Review of binder designs against an Acinetobacter HD domain-containing protein

The target is an HD domain-containing protein from Acinetobacter, and the sequence shown may be one domain of it.

Target sequence: MNMQQFEQCRKLIQSILENYRDIIGKDFVGYQNHCIRMAGCCLALLSQQENTIDVDVIEKIAIAAAFHDIGIWTANTIDYLEPSIPPMMAYLSVQDKAHWSDEIRVMILEHHKITTTQYPQYPLVEIFRKADLADFSLGLVRSGVPKQTIKYLKQHFPNAGFHQRLVELTLKNLPKSPLNPLPMMKW

Starting design, a 63-residue minibinder and the first baseline: GALKYWLVQVVLTLVVAAAVYYERREENGGEPVIKTPADAFVAKHISKETLRELVRLLKRLMQ

Folding the sequences together gives this model.
């Protein structure tokens, strides 16, 4: 993973999420650290594929990462995939980057798919899914992310209660939906 | 099918809950940290060996 590219990605994530500090509240550090770790996993996977990582790819990863779970707080729901899209679309419009909206929308909507995605026109979609699963599983399912990358990210960007918050939301949803306790998951 | 999808959700939740518990325990010098009912359940029922078995199962189910 190139550290200058990671710093660019991290800074953009932090800049976006600062606008949501009050809405995210006590979960802010946990969510921000998750987004940064997940973005680091994306960059590590891209480096293995010998892809040229241009500035647009770094920016798309940062935007997708910052918004991908934001619906937990902006819509107060564990079924947050669709609710995460409107804030992302508004951001792209303000930045005059609406032409990225189709790709970033798919990155967000598919990131909890359990099986491999098939979007050859959007190669970041599968990268993003793998990266989120690696962080979501606390590195126990790495999806090709190097172990040393995960160790570095966990050391510098600690969990800060993020995964515990997800467990709590799942357990609160369980009585309501016992056959689908994680409604954001897709097969 | 639907049973396999449901089982993946259950096993994944258990893996994440247990991983969170053991990470906090490690950061606390090996002493348990019980902040939630999920922590209490993991402490009582899910050893590190059981967690490793759950991870293997999860990987098989996701293939």
């Amino acid at each position: 993973m190139n550290m200058q590219q990671f710093e660019q990605c991290r800074k953009l994530i932090q800049s976006i999420l600062e606008n949501y500090r009050d809405i995210i509240g006590k979960d802010f550090v946990g969510y921000q650290n998750h987004c940064i770790r997940m973005a680091g996993c994306c960059l590590a996977l891209l480096s293995q594929q010998e892809n040229t990582i241009d500035v647009d790819v770094i920016e798309k990863i940062a935007i997708a990462a910052a918004f991908h779970d934001i619906g937990i707080w902006t819509a107060n729901t564990i079924d947050y995939l669709e609710p995460s899209i409107p804030p992302m679309m508004a951001y792209l419009s303000v930045q005059d980057k609406a032409h990225w909206s189709d790709e970033i929308r798919v990155m967000i909507l598919e990131h909890h798919k359990i099986t491999t995605t098939q979007y050859p026109q959007y190669p970041l979609v599968e990268i993003f899914r793998k990266a989120d699963l690696a962080d979501f599983s606390l590195g126990l399912v790495r999806s090709g992310v190097p172990k040393q990358t995960i160790k570095y990210l966990k050391q510098h960007f600690p969990n800060a209660g993020f995964h515990q918050r997800l467990v709590e939301l799942t357990l609160k949803n369980l009585p309501k939906s016992p056959l689908n306790p994680l409604p954001m998951m897709k097969w | 099918g639907a049973l396999k999808y449901w089982l993946v959700q259950v096993v994944l939740t258990l893996v994440v809950a247990a991983a969170v518990y053991y990470e906090r325990r490690e950061e606390n010098g090996g002493e348990p940290v019980i902040k939630t009912p999920a922590d209490a359940f993991v402490a009582k029922h899910i050893s590190k060996e059981t967690l490793r078995e759950l991870v293997r199962l999860l990987k098989r189910l996701m293939q």

Every structure and every binding outcome described here was computed by a model; none was measured in a laboratory.

1. The first design carried W6->Y/M62->T, one swap in the binder's helix 1 and one in its helix 3. It was predicted to diminish binding, so the baseline stayed as it was. In the baseline, W6 hydrogen-bonded to the backbone of the target's P178 and lay against L179, while M62 sat against I114 and L133. Y6 kept only the L179 contact, and T62 kept only I114. Both new side chains are smaller than the ones they replaced, which may be why each reached less of the target. The two swaps came together, so the loss cannot be assigned to either one.

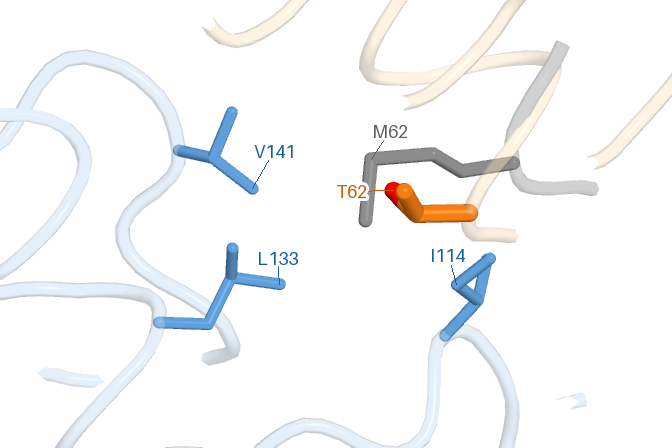
Close-up of M62->T, with the old side chain in gray, the new one in orange and the target's I114, L133 and V141 in blue. Only one of the repeated predictions is pictured each time, with dashes for its possible hydrogen bonds; a bond that most other predictions lack is treated as absent in the text.

2. Next came Q9->F, in the middle of helix 1's run along the target. This design was inferior by the score, and the baseline was kept. Q9 had been hydrogen-bonded to the target's N180 and to the backbone of L182, with further contact to P181. F9 still touched P181 and L182 but made neither hydrogen bond. The binder's W6 picked up contacts with L174, P178 and P181, while Y5 lost its hold on I114 and M185. A likely reason for the drop is that phenylalanine's side chain cannot hydrogen-bond, so the polar partners at this spot went unanswered.

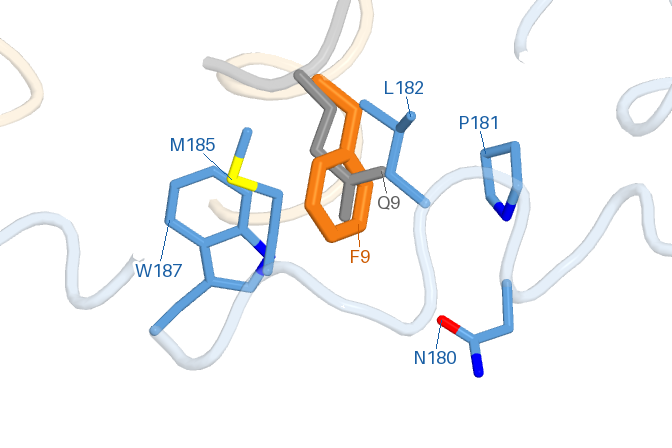
Close-up of Q9->F beside the target's N180, P181, L182, M185 and W187.

3. A17->R placed a long, charged side chain on helix 1 where the baseline had a very small one. Binding was expected to be hurt badly, and the swap was not carried forward. A17 had rested against the target's V167. The model could not place R17 with any confidence, so no new contact can be described. The probable problem is size and charge together: arginine is far bulkier than alanine, and an apolar valine offers its charge no partner.

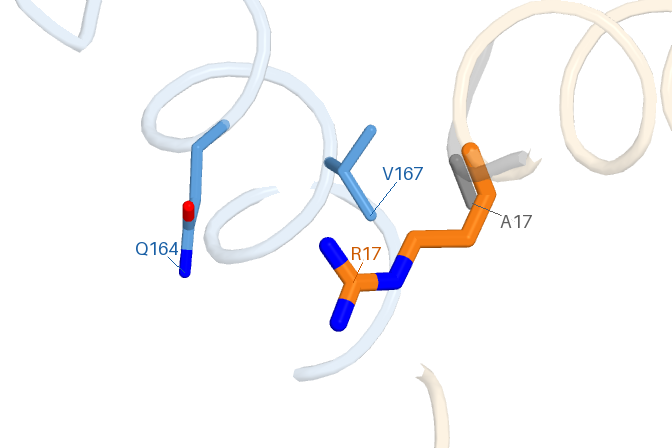
Close-up of A17->R near the target's Q164 and V167.

4. L61->G removed a whole side chain from helix 3, near the binder's C-terminal end. The score hardly moved, and the baseline was retained. L61 had only grazed the target's W187, and G61 did much the same. Elsewhere, the binder's L12 gained a contact with L182. With so little contact at stake, it is plausible that losing the leucine cost the interface next to nothing.

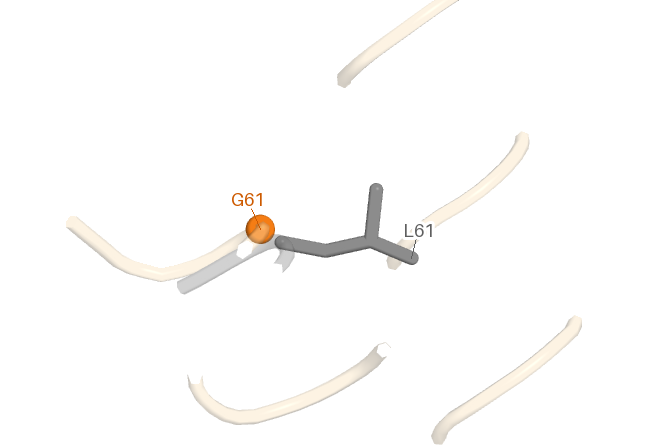
Close-up of L61->G, where no target residue is close enough to be drawn.

5. K4->R/V20->T changed two helix 1 positions, one near the start of the helix and one further along. The pair was predicted to boost binding, and this design became the new baseline. R4 lay against the target's W187 just as K4 had, with the positive charge preserved. V20 had touched H163 and Q164; T20 kept only Q164. By contact count alone this looks like a small loss, so the contacts do not account for the gain. One possibility is that threonine's hydroxyl suits the polar Q164 better than valine did. The swaps were never separated, and the credit stays with the pair.

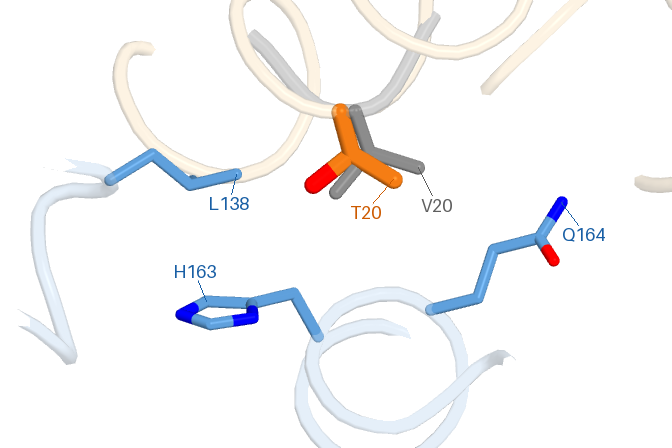
Close-up of V20->T beside the target's L138, H163 and Q164.

6. Q9->F was then tried again, this time on the new baseline. It was expected to hurt binding by a large margin, and the baseline did not change. Q9 again gave up its hydrogen bonds to the target's N180 and to the backbone of L182. F9 found more apolar contact than before, touching T170 and L174 as well as P181 and L182. The binder's Y5 shifted to hydrogen-bond with N180 and the L182 backbone, but let go of M185 and K186. The inference from the earlier attempt still fits: added aromatic surface did not make up for the lost polar group.

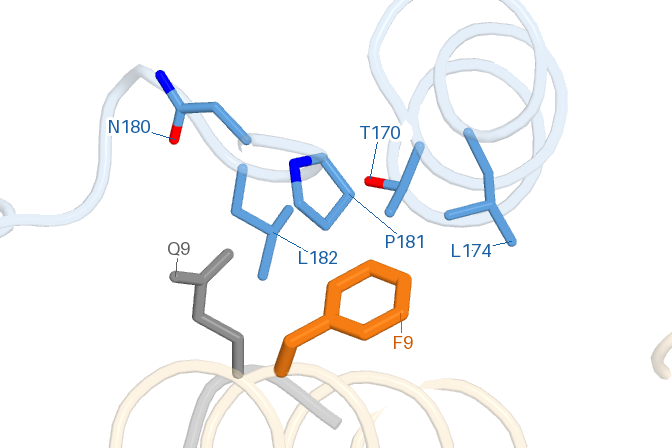
Close-up of Q9->F on the updated baseline, beside the target's T170, L174, N180, P181 and L182.

7. V16->T/T36->Y paired a helix 1 position with one in a loop of the binder. The design was inferior by the score, and neither swap was kept. V16 had touched the target's F136, H163 and V167; T16 held on to H163 and V167 but lost F136. At the loop, T36 had only brushed E168, whereas Y36 settled against Q164. The binder's Y5 also gained a hydrogen bond to N180, and T20 a contact with L138. Threonine is more polar than valine, which may suit this largely apolar spot less well, but the result belongs to both swaps together.

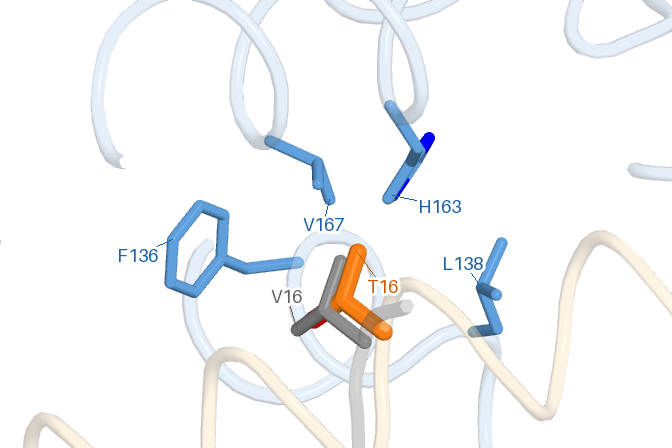
Close-up of V16->T beside the target's F136, L138, H163 and V167.

8. L51->Q exchanged an apolar side chain for a polar one on helix 3. It was predicted to diminish binding, and the baseline stood. L51 had made only slight contact with the target's L140, and Q51 did the same. The contacts therefore give no explanation. An amide near a leucine may be a poor match, but that is a guess from polarity alone.

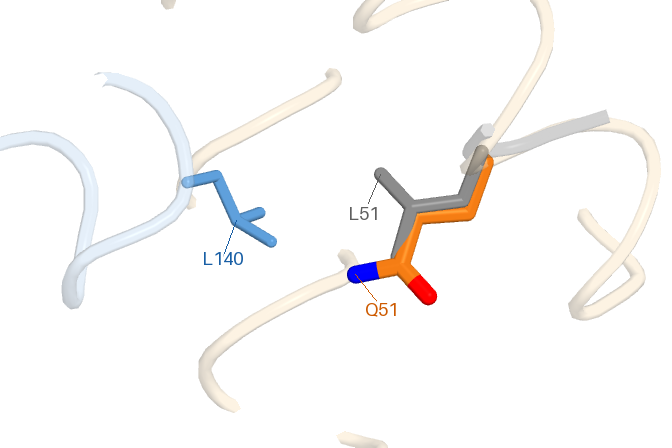
Close-up of L51->Q beside the target's L140.

9. V15->F enlarged a helix 1 side chain at the edge of the interface. Binding was expected to suffer, and the swap was dropped. V15 had scarcely reached the target's L140, while F15 made full contact with it. Other binder residues paid for this: V16 lost F136, A19 lost L138 and K59 lost V141. The larger ring probably crowded its surroundings, so that one new contact came at the cost of three existing ones.

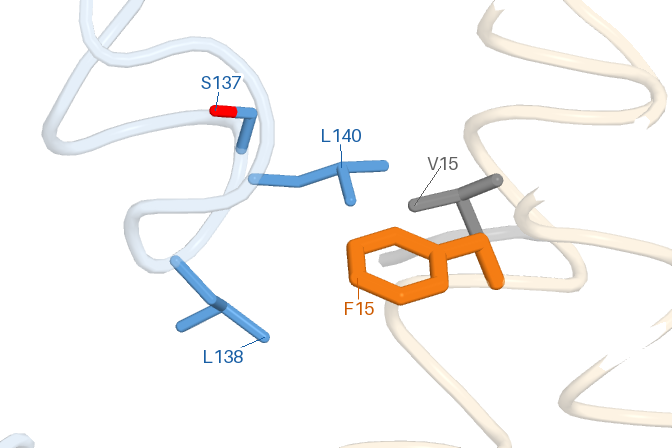
Close-up of V15->F beside the target's S137, L138 and L140.

10. T36->S trimmed one methyl group from the loop position. By the score it was level with the baseline, which was left unchanged. T36 had lightly touched the target's E168, and S36 lightly touched Q164 instead. Serine keeps the hydroxyl and loses little bulk, so a near-neutral result is unsurprising at a position with such weak contact.

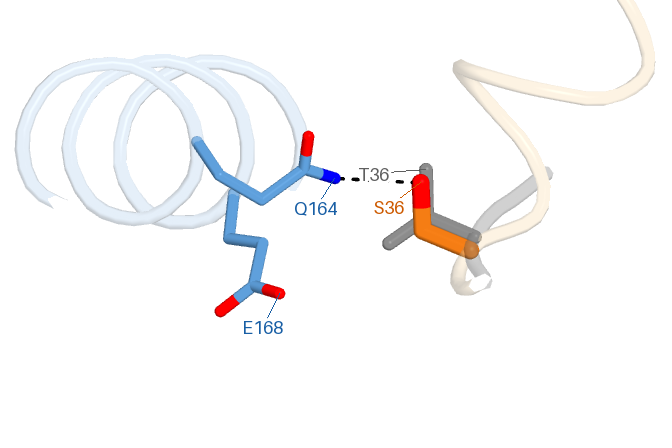
Close-up of T36->S beside the target's Q164 and E168.

11. L61->Q returned to the helix 3 position where glycine had been tried. This design was predicted to bind less well, and the baseline held. L61 had grazed the target's W187; Q61 grazed W187, I114 and T115. The extra light contacts evidently did not help. Since glycine had been nearly neutral here, losing the leucine does not seem to be the whole problem. The polar amide, set close to apolar I114 and W187, is the more likely burden.

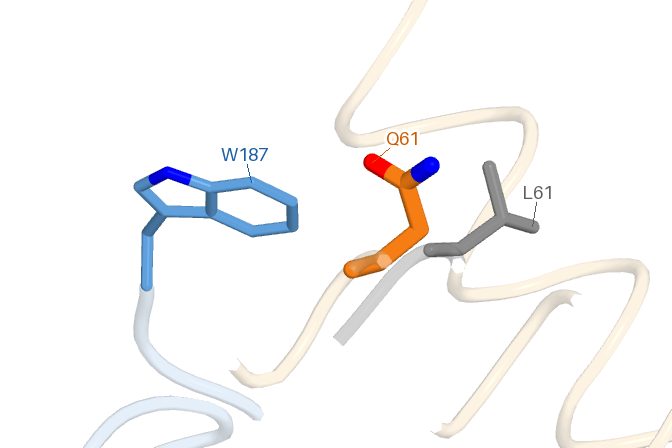
Close-up of L61->Q beside the target's W187.

12. Y5->L replaced an aromatic, hydroxyl-bearing side chain near the start of helix 1 with a smaller, purely apolar one. It was predicted to boost binding and became the new baseline. Y5 had hydrogen-bonded to the backbone of the target's M185 and touched M185, K186 and W187. L5 gave up that hydrogen bond, kept all three neighbors and added I114. Nearby, V8 lost W187 and V16 lost F136. The gain suggests that a compact apolar side chain suits the surface formed by I114, M185 and W187, enough to outweigh one hydrogen bond.

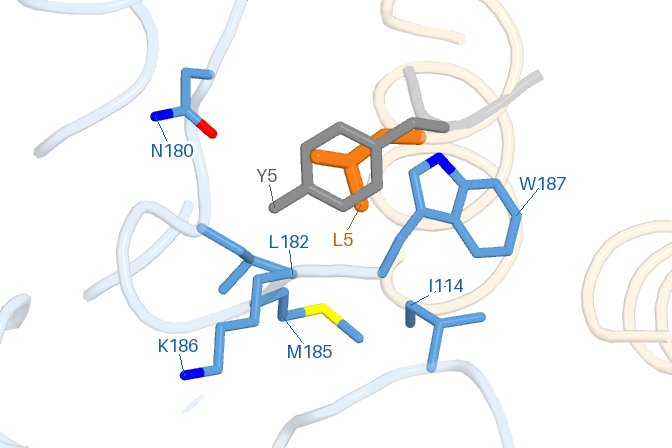
Close-up of Y5->L beside the target's I114, N180, L182, M185, K186 and W187.

13. V8->E put a negative charge on helix 1, one turn along from L5. The design was far inferior by the score, and the baseline was kept. E8 still touched the target's I114, as V8 had. Around it, the binder's L5 lost W187 and T13 lost T170, while Q9 gained M185 and M62 gained V141. The likeliest cause is the charge itself, which was placed against an apolar isoleucine with no opposite charge in contact.

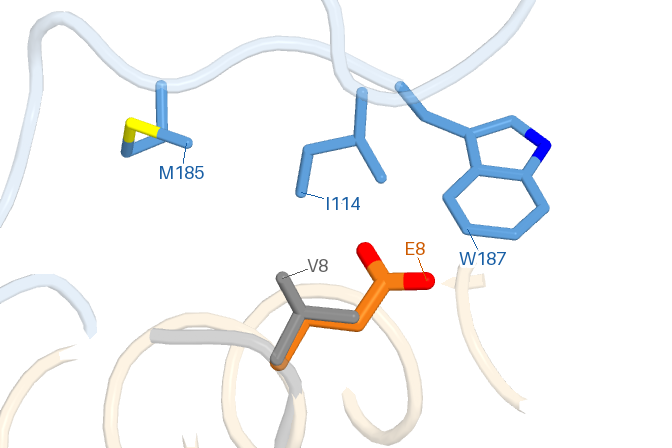
Close-up of V8->E beside the target's I114, M185 and W187.

14. L12->M swapped one apolar side chain for another in the middle of helix 1. Binding was expected to improve, and this design became the baseline. M12 touched the target's F136 and M185, exactly as L12 had, and the binder's Q9 gained a contact with M185. The listed contacts explain little of the gain. Methionine is unbranched and more flexible than leucine, which may have let it fit between F136 and M185 more easily.

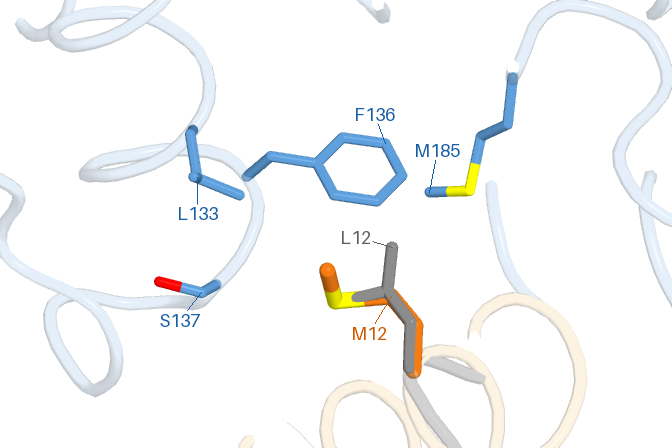
Close-up of L12->M beside the target's L133, F136, S137 and M185.

15. V8->T tested a neutral side chain where glutamate had been tried. It scored about the same as the baseline, which was not replaced. V8 had touched the target's I114 and W187; T8 kept only I114. The binder's Q9 gained a hydrogen bond to the M185 backbone, M12 reached L182 and V16 reached F136, while L5 lost M185 and K59 lost its hydrogen bond to the L140 backbone. Threonine is close to valine in size and carries no charge, which may be why it was tolerated.

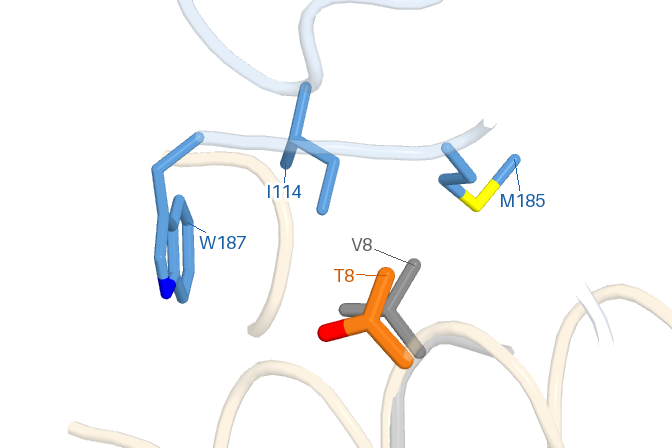
Close-up of V8->T beside the target's I114, M185 and W187.

The overall best was the design from trial 14, which carries K4->R/V20->T, Y5->L and L12->M. It was predicted to bind far better than the starting design.

Final design: GALRLWLVQVVMTLVVAAATYYERREENGGEPVIKTPADAFVAKHISKETLRELVRLLKRLMQ

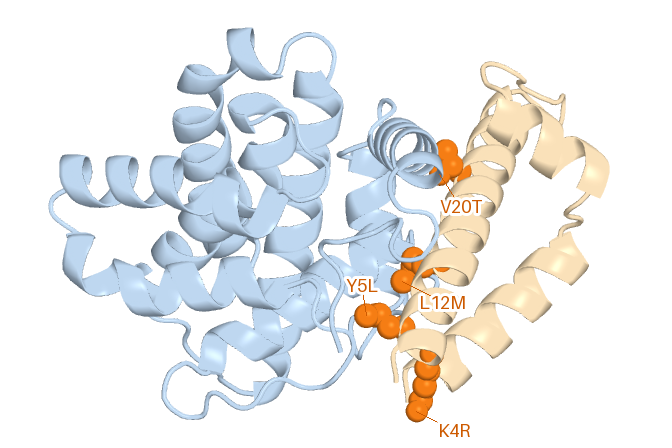
The whole final complex, with the target in pale blue, the binder in pale orange and the side chains that differ from the start as orange spheres.

The predictions favor a binder whose helix 1 carries most of the interface, with helix 3 in support. Facing the target's I114, M185 and W187, position 5 favored leucine over tyrosine, and position 8 accepted valine or threonine but not a negative charge. Position 12, against F136 and M185, did best with flexible, apolar methionine. Position 9 needs a side chain that can hydrogen-bond to N180 and the L182 backbone; glutamine did this, and phenylalanine failed on two baselines. Position 17 should stay small beside V167, since arginine was strongly disfavored.

Some lessons are less certain. Arginine at 4 and threonine at 20 helped as a pair, and the losses at 6 with 62, and at 16 with 36, were never divided. The salt bridge between the binder's E23 and the target's K154 was never tested, though it is sensible to keep. On helix 3, glutamine was disfavored at 51 and 61, while glycine at 61 made little difference. At the edges, a swap that adds contact is not automatically an improvement: phenylalanine at 15 gained L140 while its neighbors lost more. What to avoid, then, is charge or bulk against the apolar patches, and the loss of the polar group at position 9.